Side-chain swaps in a minibinder against a BadM/Rrf2 family regulator

The target was a transcriptional regulator of the BadM/Rrf2 family from Caulobacteraceae.

Target sequence: MSDSQRFPVAAHTLAYLAHKGAYSREQAVSSSVLAASIPTNPVVIRRMTTQLAKAGLVDTCSGVSGGTWLLKPAETIPLDQVLHAVHGCAHLGSAPPGADGCPVGQAIPKAVSGAMKAANAAATETLSKITVADLIRNI

Starting binder sequence: QDKYSRQEIFEGLKKYFAGDAYAAQEVVDVYYNSGIYENHPELADRASSPDEMAELILDQLEETLLQ

The two are predicted to dock like this:
């Protein structure tokens, strides 16, 4: 997966849907409208909304009136769920494998992996306290 | 000569988008008209199927457009 800024785009998408009150097919927001808000290309949004749909956060429909809407109230979506929907557990990446037969080459990747795991856990903990509704509180 | 036809790429993308032909066609159009087809010939070499090609195209679009 690329090192793109997927989490900020995903969080923006969900916040925009919540701000517009898009909680049903009749209120769906098109990929073009979402893309203009960020801004980015509608194709990037279509991939993003597909990932969010697989995570159970949104639903989508196709066609001329197609678009995306939230499946859950914004206050029930903590940002760590958004992070994991688009990055999985390891958003800081993974340590490369150690070199076989090299004691230092084995020990250093293990130590780095431990530090990365701790950093990912801290990010998850921090984001778990912030909801999509919090992002739009002052709009 | 292309390893994957336009139709094969379309079908792979349509499968990715759960049958949404409109979304698949939009990505096909961007792939061929945005310079990604011309500037990234290596994607076809890395793909082992039209389904994998579709995902590689989407990955490249994301890298190019989210910079």
């Amino acid at each position: 997966m690329s090192d793109s800024q997927r989490f900020p785009v995903a969080a923006h998408t969900l916040a925009y849907l919540a701000h517009k009150g898009a909680y049903s097919r009749e209120q769906a927001v098109s990929s073009s409208v979402l893309a203009a808000s960020i801004p980015t290309n509608p194709v990037v949004i279509r991939r993003m909304t597909t990932q969010l749909a697989k995570a159970g956060l949104v639903d989508t429909c196709s066609g001329v009136s197609g678009g995306t809407w939230l499946l859950k109230p914004a206050e029930t979506i903590p940002l760590d769920q958004v992070l994991h929907a688009v990055h999985g557990c390891a958003h800081l990446g993974s340590a490369p494998p150690g070199a076989d037969g090299c004691p230092v080459g084995q020990a250093i990747p293990k130590a780095v992996s431990g530090a990365m795991k701790a950093a990912n856990a801290a990010a998850t903990e921090t984001l778990s306290k912030i909801t999509v509704a919090d992002l739009i509180r002052n709009i | 000569q292309d390893k994957y036809s336009r139709q094969e790429i379309f079908e792979g993308l349509k499968k990715y988008f759960a049958g949404d032909a409109y979304a698949a066609q939009e990505v096909v159009d961007v792939y061929y008209n945005s310079g990604i087809y011309e500037n990234h010939p290596e994607l076809a070499d890395r793909a082992s199927s039209p389904d994998e090609m579709a995902e590689l195209i989407l990955d490249q679009l994301e890298e190019t457009l989210l910079q």

All structures and effects on binding were predicted by computation, and none was measured.

(1) Ala23→Tyr, in helix 2 of the starting binder, reduced predicted binding. The alanine had rested against target Arg46, whereas the mutant could not be placed reliably on the target. A tyrosine ring may have been too bulky for this site, although no dependable contacts were available to show it. The starting design remained the running best.

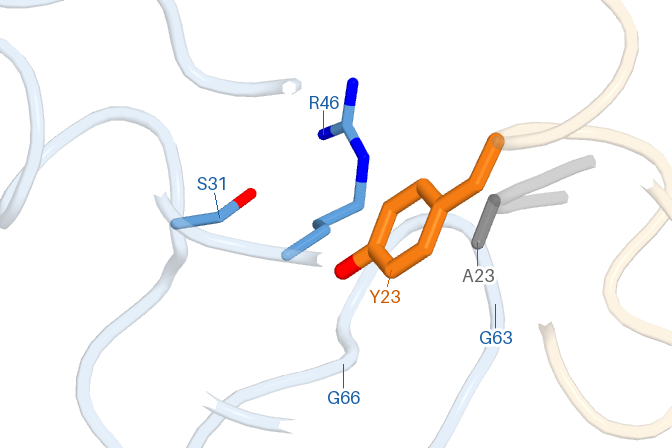
Ala23→Tyr with target Ser31, Arg46, Gly63 and Gly66, showing the old side chain in gray, the new one in orange and the target residues in blue. The close-ups each come from a single predicted structure, whose polar contacts are dashed; the text goes by what most predictions agree on, which may be fewer bonds.

(2) Leu65→Tyr, in binder helix 4, greatly improved predicted binding. Like the leucine, the tyrosine lay against target Asn41 and Val44, but it added a backbone hydrogen bond with target Thr40. Binder Leu61 also came into contact with target Val43. A ring with a polar tip plausibly suited this spot, where a polar target loop met a valine-bearing helix. The mutant became the running best.

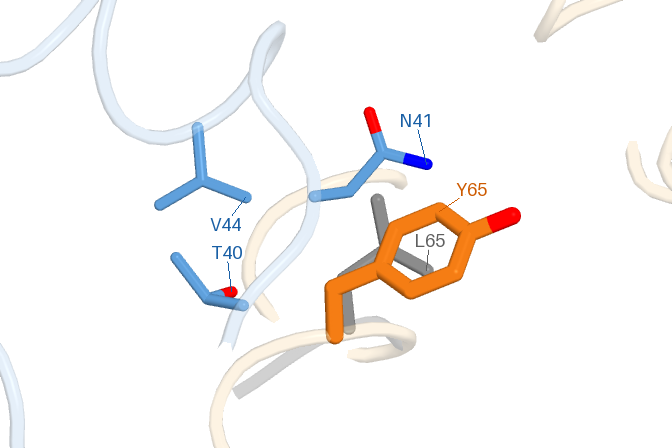
Leu65→Tyr beside target Thr40, Asn41 and Val44.

(3) Tyr16→Ser/Gln67→Met gave a much poorer predicted binder. In binder helix 1, Tyr16 had hydrogen-bonded to target Arg47 and packed against both Arg47 and Thr50; serine only grazed Thr50. Neither residue at the binder's terminal position 67 held a steady contact. Binder Phe17 and Glu62 gained packing against target Arg47 and Val44, respectively, but binder Ala23 and Glu26 lost theirs against target Arg46, and Glu26 also left target Val43. This loosening along helix 2 may have contributed. Neither swap was kept.

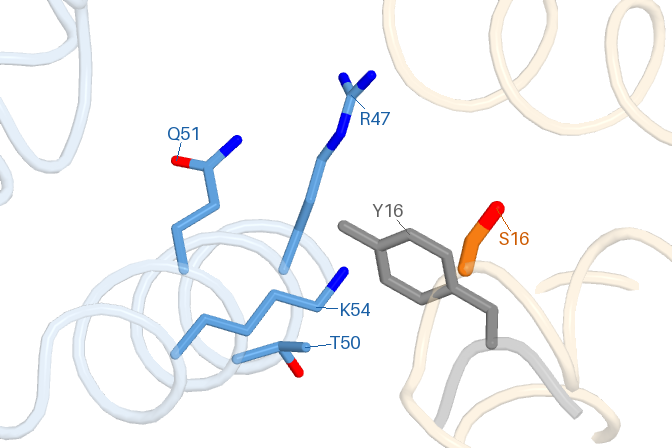
Tyr16→Ser with target Arg47, Thr50, Gln51 and Lys54.

(4) With Tyr16→Ala/Val27→Ala, predicted affinity increased. Binder Ala16 gave up the tyrosine's contacts with target Arg47 and scarcely reached Thr50, while binder Ala27 still sat against target Val43. Binder Phe17 gained contact with target Arg47, and binder Tyr65 lost contact with target Val44. These changes did not readily explain the gain. Smaller side chains may have let the helices settle more comfortably, but neither swap could be credited alone. Both entered the running best.

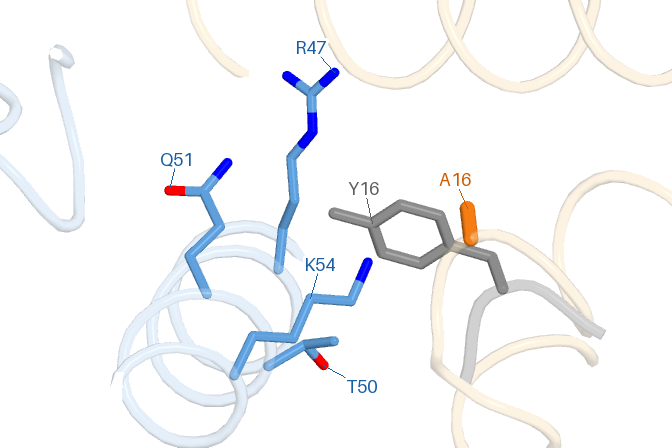
Tyr16→Ala with target Arg47, Thr50, Gln51 and Lys54.

(5) Gln67→Met on its own left predicted binding essentially unchanged. The binder's terminal glutamine had only brushed target Gln5, and methionine found no lasting partner. This suggested that the loss in mutant 3 owed more to the serine, although the two backgrounds differed. Gln67 was retained.

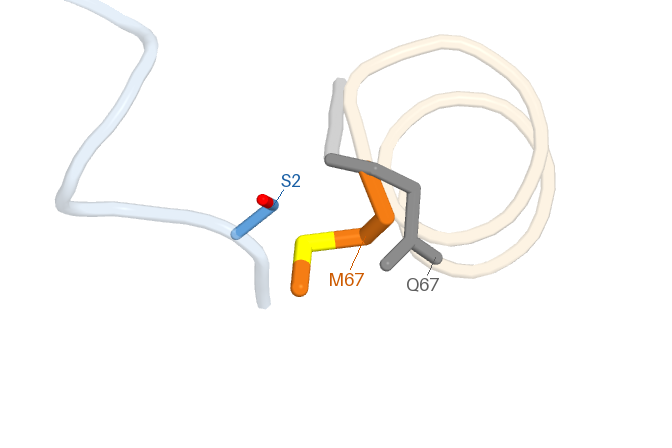
Gln67→Met near target Ser2.

(6) Tyr22→Ile/Leu66→Asn was predicted to impair binding severely. Binder Tyr22 had lain against target Arg46 and Gly63, whereas isoleucine made only a glancing contact with Gly63. Binder Leu66 had covered target Gln5, Val9, Thr40 and Val44, of which asparagine kept only Gln5. Binder Tyr65 also exchanged its backbone hydrogen bond with target Thr40 for simple packing. A polar amide was probably a poor match for the target's valines, though either swap could have driven the loss. Both were discarded.

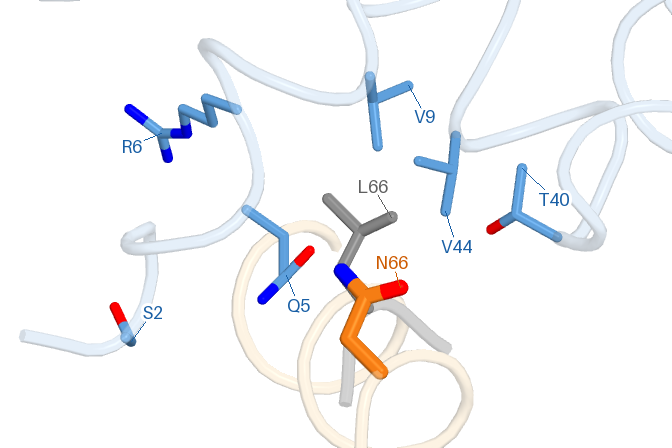
Leu66→Asn among target Ser2, Gln5, Arg6, Val9, Thr40 and Val44.

(7) Glu62→Gln, in binder helix 4, decreased predicted affinity. The glutamate had formed salt bridges with target Arg6 and Arg47. Glutamine preserved the packing against target Val44 and Arg47 and hydrogen-bonded to Arg47, but its neutral amide could form neither salt bridge. The negative charge therefore appeared to be worth more than any repulsion from nearby target Asp3, and the running best kept Glu62.

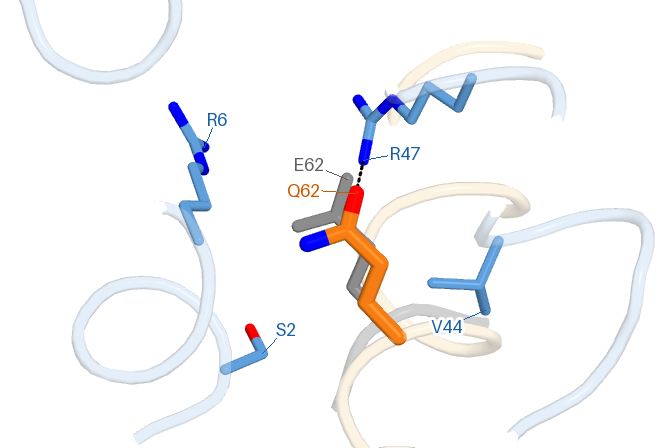
Glu62→Gln with target Ser2, Arg6, Val44 and Arg47.

(8) Leu61→Val, also in helix 4, produced a better predicted binder. Both side chains packed against target Val43, so the contacts alone did not account for the difference. The shorter valine may have preserved the hydrophobic contact while fitting more easily against the target helix. The swap was carried forward, joining Ala16, Ala27 and Tyr65 in the running best.

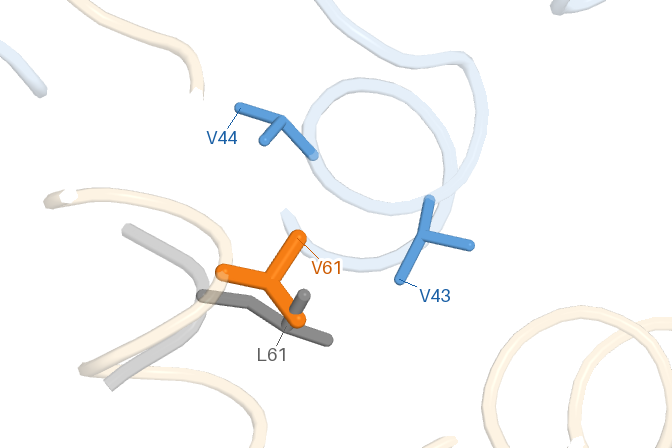
Leu61→Val beside target Val43 and Val44.

(9) Phe17→Ser/Val30→Tyr sharply reduced predicted binding. In the running best, Phe17 lay against target Arg46 and Arg47, and binder Val30 met target Val43. The mutant yielded no trustworthy arrangement of the complex, so its contacts were unknown. Removing a ring from the arginines and crowding Val43 with another were both plausible causes. Neither swap was adopted.

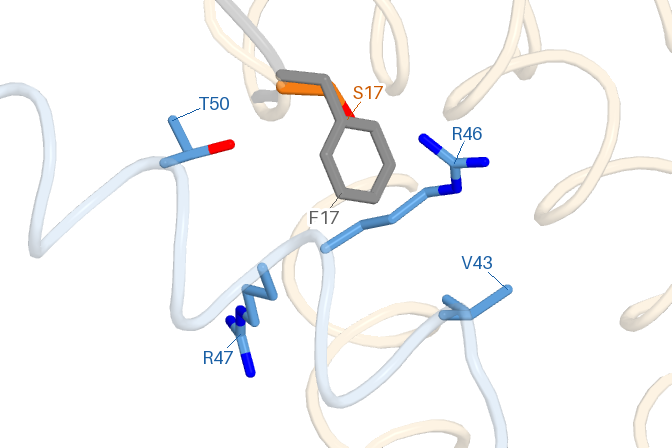
Phe17→Ser, with the mutant laid onto the earlier design's pose, beside target Val43, Arg46, Arg47 and Thr50.

(10) Glu63→Asp made no appreciable difference to predicted affinity. In binder helix 4, Glu63 had packed against target Met1 and hydrogen-bonded to its backbone, while the shorter aspartate merely skimmed target Ser2. Chain ends are often mobile, which may explain why contacts with the target's first residue counted for little. The running best stood.

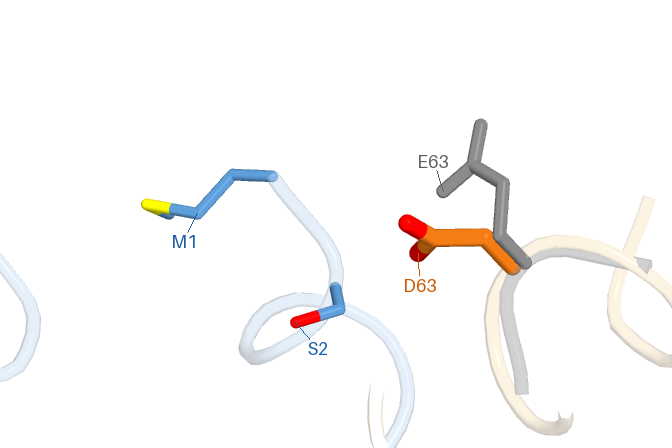
Glu63→Asp near target Met1 and Ser2.

(11) Phe17→Asp was expected to hurt binding greatly. The ring's packing against target Arg46 and Arg47 gave way to faint contacts with Arg46 and Thr50. Binder Tyr22 and Glu26 also stopped packing against target Arg46, as did binder Glu62 against target Val44. Binder Ala23 gained contact with Arg46, and binder Leu58 a backbone hydrogen bond with Arg47, without making up the loss. Here the arginines seemed to need a broad nonpolar surface more than an opposite charge. Phe17 was kept.

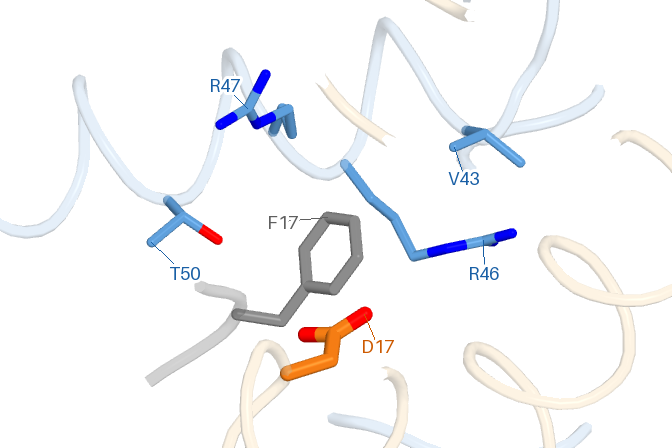
Phe17→Asp with target Val43, Arg46, Arg47 and Thr50.

(12) Glu26→Asp/Ala27→Lys yielded a far poorer predicted binder. Both original residues in binder helix 2 had touched target Val43, and Glu26 had also packed against target Arg46 and formed a salt bridge with it. The mutant's position on the target was too uncertain for contacts to be assigned. A long, charged lysine would plausibly fit badly against Val43, but its effect could not be separated from that of the shortened acid. The pair was dropped.

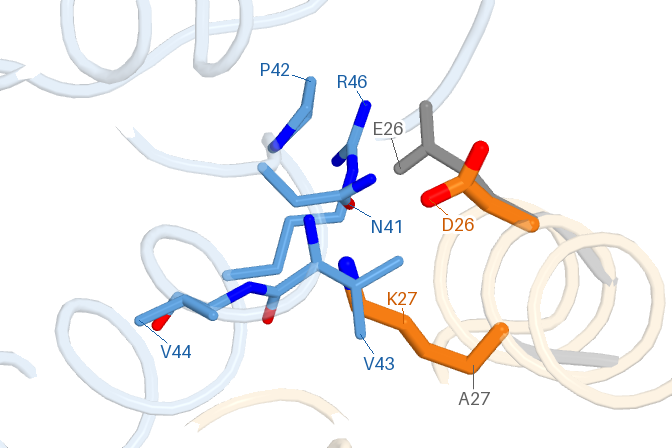
Glu26→Asp/Ala27→Lys, laid onto the earlier design's pose, with target Asn41, Pro42, Val43, Val44 and Arg46.

(13) After Tyr22→Glu/Met53→Ala, predicted binding was about the same. Binder Tyr22 had packed against target Arg46, Gly63 and Val64; glutamate instead formed a salt bridge with Arg46 and a hydrogen bond to the Gly63 backbone. Target Arg46 also gained a salt bridge with binder Asp20 and packing from binder Ala23, while losing packing from binder Glu26. Binder position 53 had no stable target contact in either form. Polar interactions may thus have compensated for the ring, but the running best was not replaced.

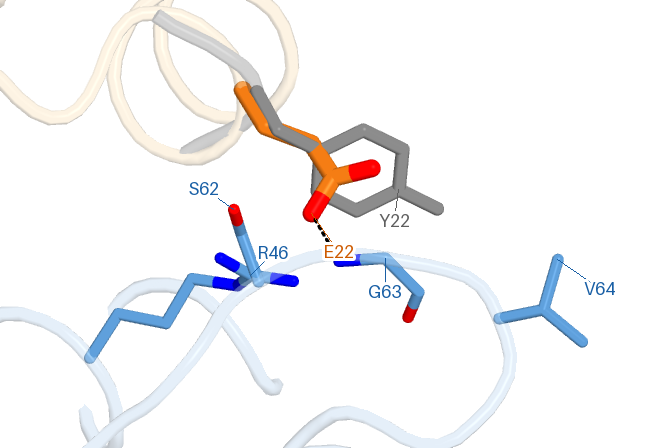
Tyr22→Glu with target Arg46, Ser62, Gly63 and Val64.

(14) Asp20→Arg, in the loop between binder helices 1 and 2, was predicted to impair binding. The aspartate had only lightly touched target Arg46 and Ser62, whereas arginine hydrogen-bonded to both the backbone and the side chain of target Thr60. These new bonds did not explain the decline. Placing a positive charge near target Arg46 may have cost more than they returned. Asp20 stayed.

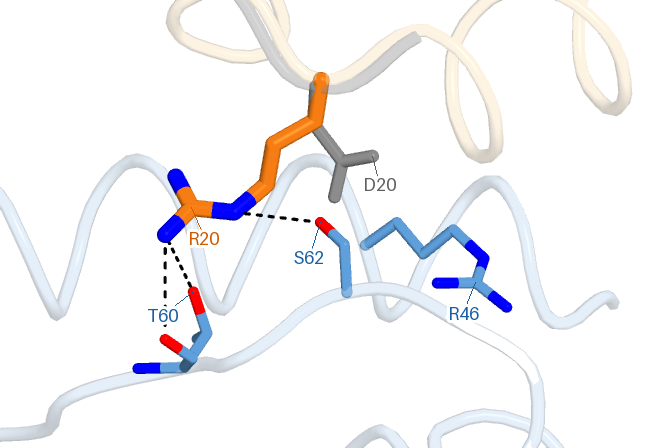
Asp20→Arg near target Arg46, Thr60 and Ser62.

(15) Glu26→Ala was expected neither to help nor to hurt. Alanine lost the salt bridge and packing with target Arg46 and hardly reached target Val43, while binder Ala23 came into contact with Arg46. The salt bridge therefore appeared dispensable, or was offset by this new packing. That cast more suspicion on the lysine in mutant 12, without isolating it. The swap was not carried forward.

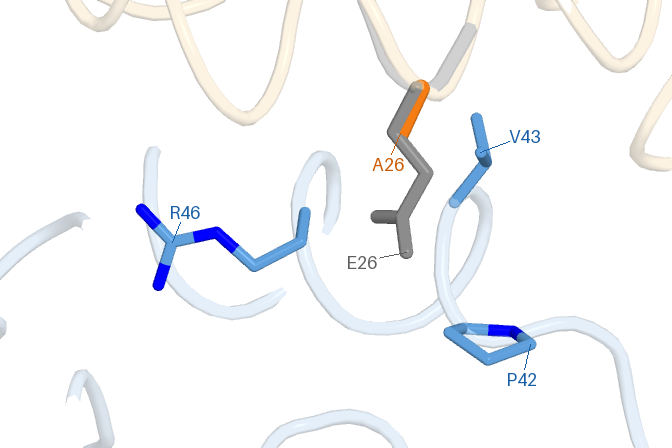
Glu26→Ala with target Pro42, Val43 and Arg46.

(16) Ala27→Val/Val30→Tyr caused a large decrease in predicted affinity. The restored binder Val27 still met target Val43, but Tyr30 lost the contact with Val43 and made no steady replacement. Binder Tyr22 and Glu26 ceased to pack against target Arg46, and binder Tyr65 lost its backbone hydrogen bond with target Thr40. Added bulk on helix 2 may have disturbed the seating of the whole binder, though the share of each swap was unresolved. Both were rejected.

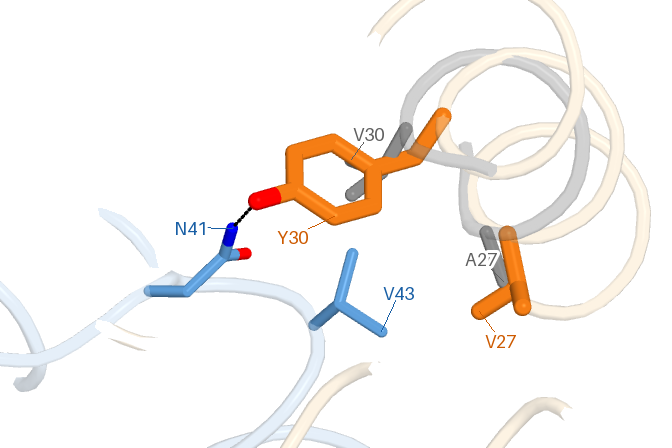
Ala27→Val/Val30→Tyr beside target Asn41 and Val43.

(17) Glu63→Met left predicted affinity roughly where it was. The glutamate's packing and hydrogen bond with target Met1 disappeared, and methionine only brushed target Ser2. As with aspartate at this binder position, giving up those contacts seemed to cost little, even with the charge now removed. The running best was unaltered.

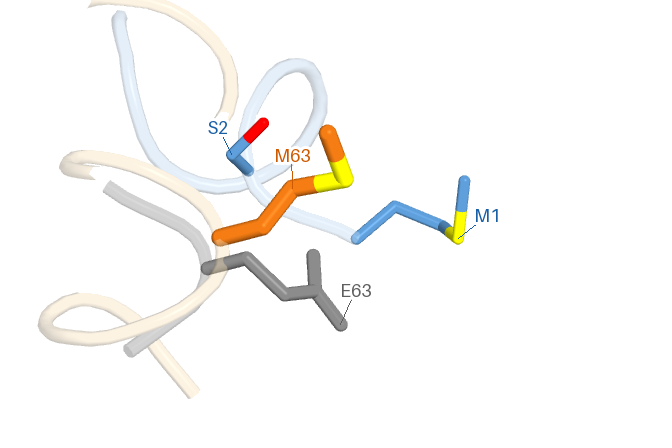
Glu63→Met near target Met1 and Ser2.

(18) Phe17→Asn reduced predicted binding. In place of the ring's packing against target Arg46 and Arg47, asparagine made only a marginal contact with Arg46, and binder Glu26 no longer packed against target Val43 or Arg46. Binder Asp20 gained a salt bridge with Arg46 and a hydrogen bond to the backbone of target Gly63, and binder Ala23 met Arg46. These gains may have made the loss milder than with aspartate, but a small polar residue again seemed unable to replace the ring. Phe17 was retained.

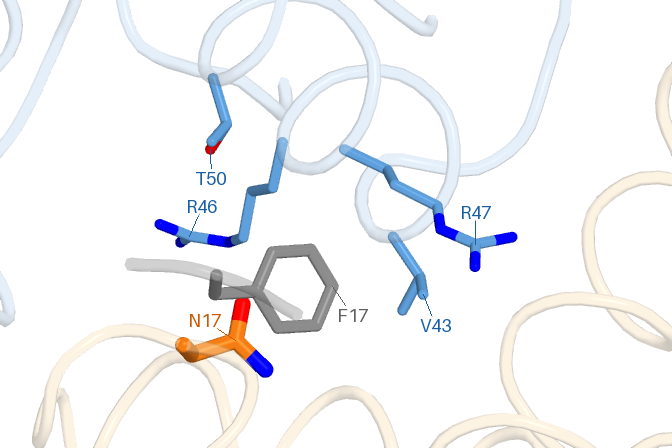
Phe17→Asn with target Val43, Arg46, Arg47 and Thr50.

(19) With Ala16→Gln/Glu63→Tyr, predicted binding was effectively unchanged. Binder Gln16 grazed target Arg47 as well as Thr50, which the alanine had also just reached. Binder Tyr63 kept the packing against target Met1 without the hydrogen bond, and binder Glu55 lost its salt bridge with target Arg47. Both swapped positions appeared tolerant of these residues, although opposing effects could have cancelled. Neither swap was kept.

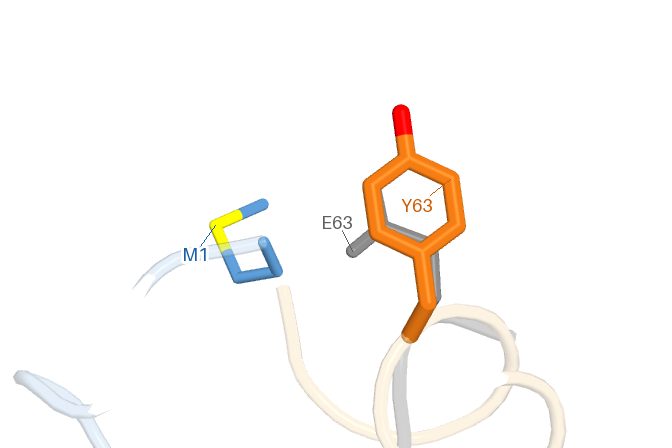
Glu63→Tyr beside target Met1.

The best design overall was mutant 8, which carried Tyr16→Ala/Val27→Ala/Leu61→Val/Leu65→Tyr relative to the start. It was a far better predicted binder than the starting design, and its interface was modelled with confidence.

Final binder sequence: QDKYSRQEIFEGLKKAFAGDAYAAQEAVDVYYNSGIYENHPELADRASSPDEMAELILDQVEETYLQ

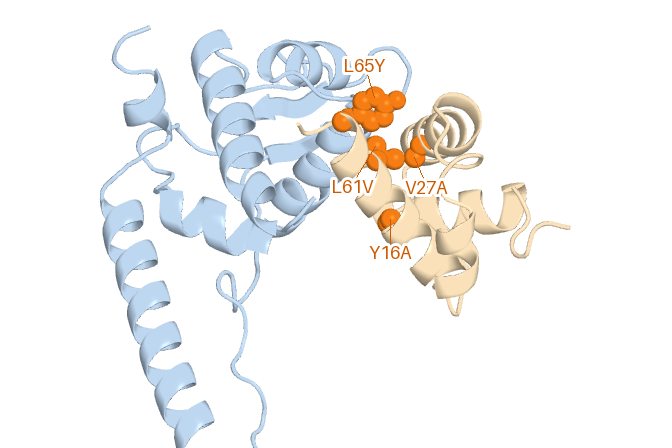
The whole final complex, with the target in pale blue, the binder in pale orange and the side chains that differ from the start as orange spheres.

Taken together, the predictions favored a binder that met the target's arginines with both nonpolar surface and well-placed negative charge. Binder position 17 was best served by an aromatic ring against target Arg46 and Arg47, and position 62 by a glutamate bridging target Arg6 and Arg47. Binder Glu55, Leu58 and Asp59 also engaged Arg47 but were never swapped. At binder position 22, tyrosine packed against target Arg46 and the Gly63 loop, and glutamate appeared to be a workable alternative in a double mutant.

Around target Val43, the predictions favored compact hydrophobic residues: alanine at binder position 27 and valine at 30 and 61, although only the swap at 61 was tested alone. Tyrosine was preferred to leucine at binder position 65, beside target Thr40 and Asn41, and binder Leu66 probably helped by covering target Val9 and Val44. Binder positions 63 and 67 tolerated change, and position 26 accepted alanine despite losing a salt bridge.

The predictions argued against small polar residues at binder position 17, a neutral amide at 62, arginine at 20 and tyrosine at 23. Serine at 16, isoleucine at 22, aspartate at 26, lysine at 27, tyrosine at 30 and asparagine at 66 also warranted caution, though each was seen only alongside another swap.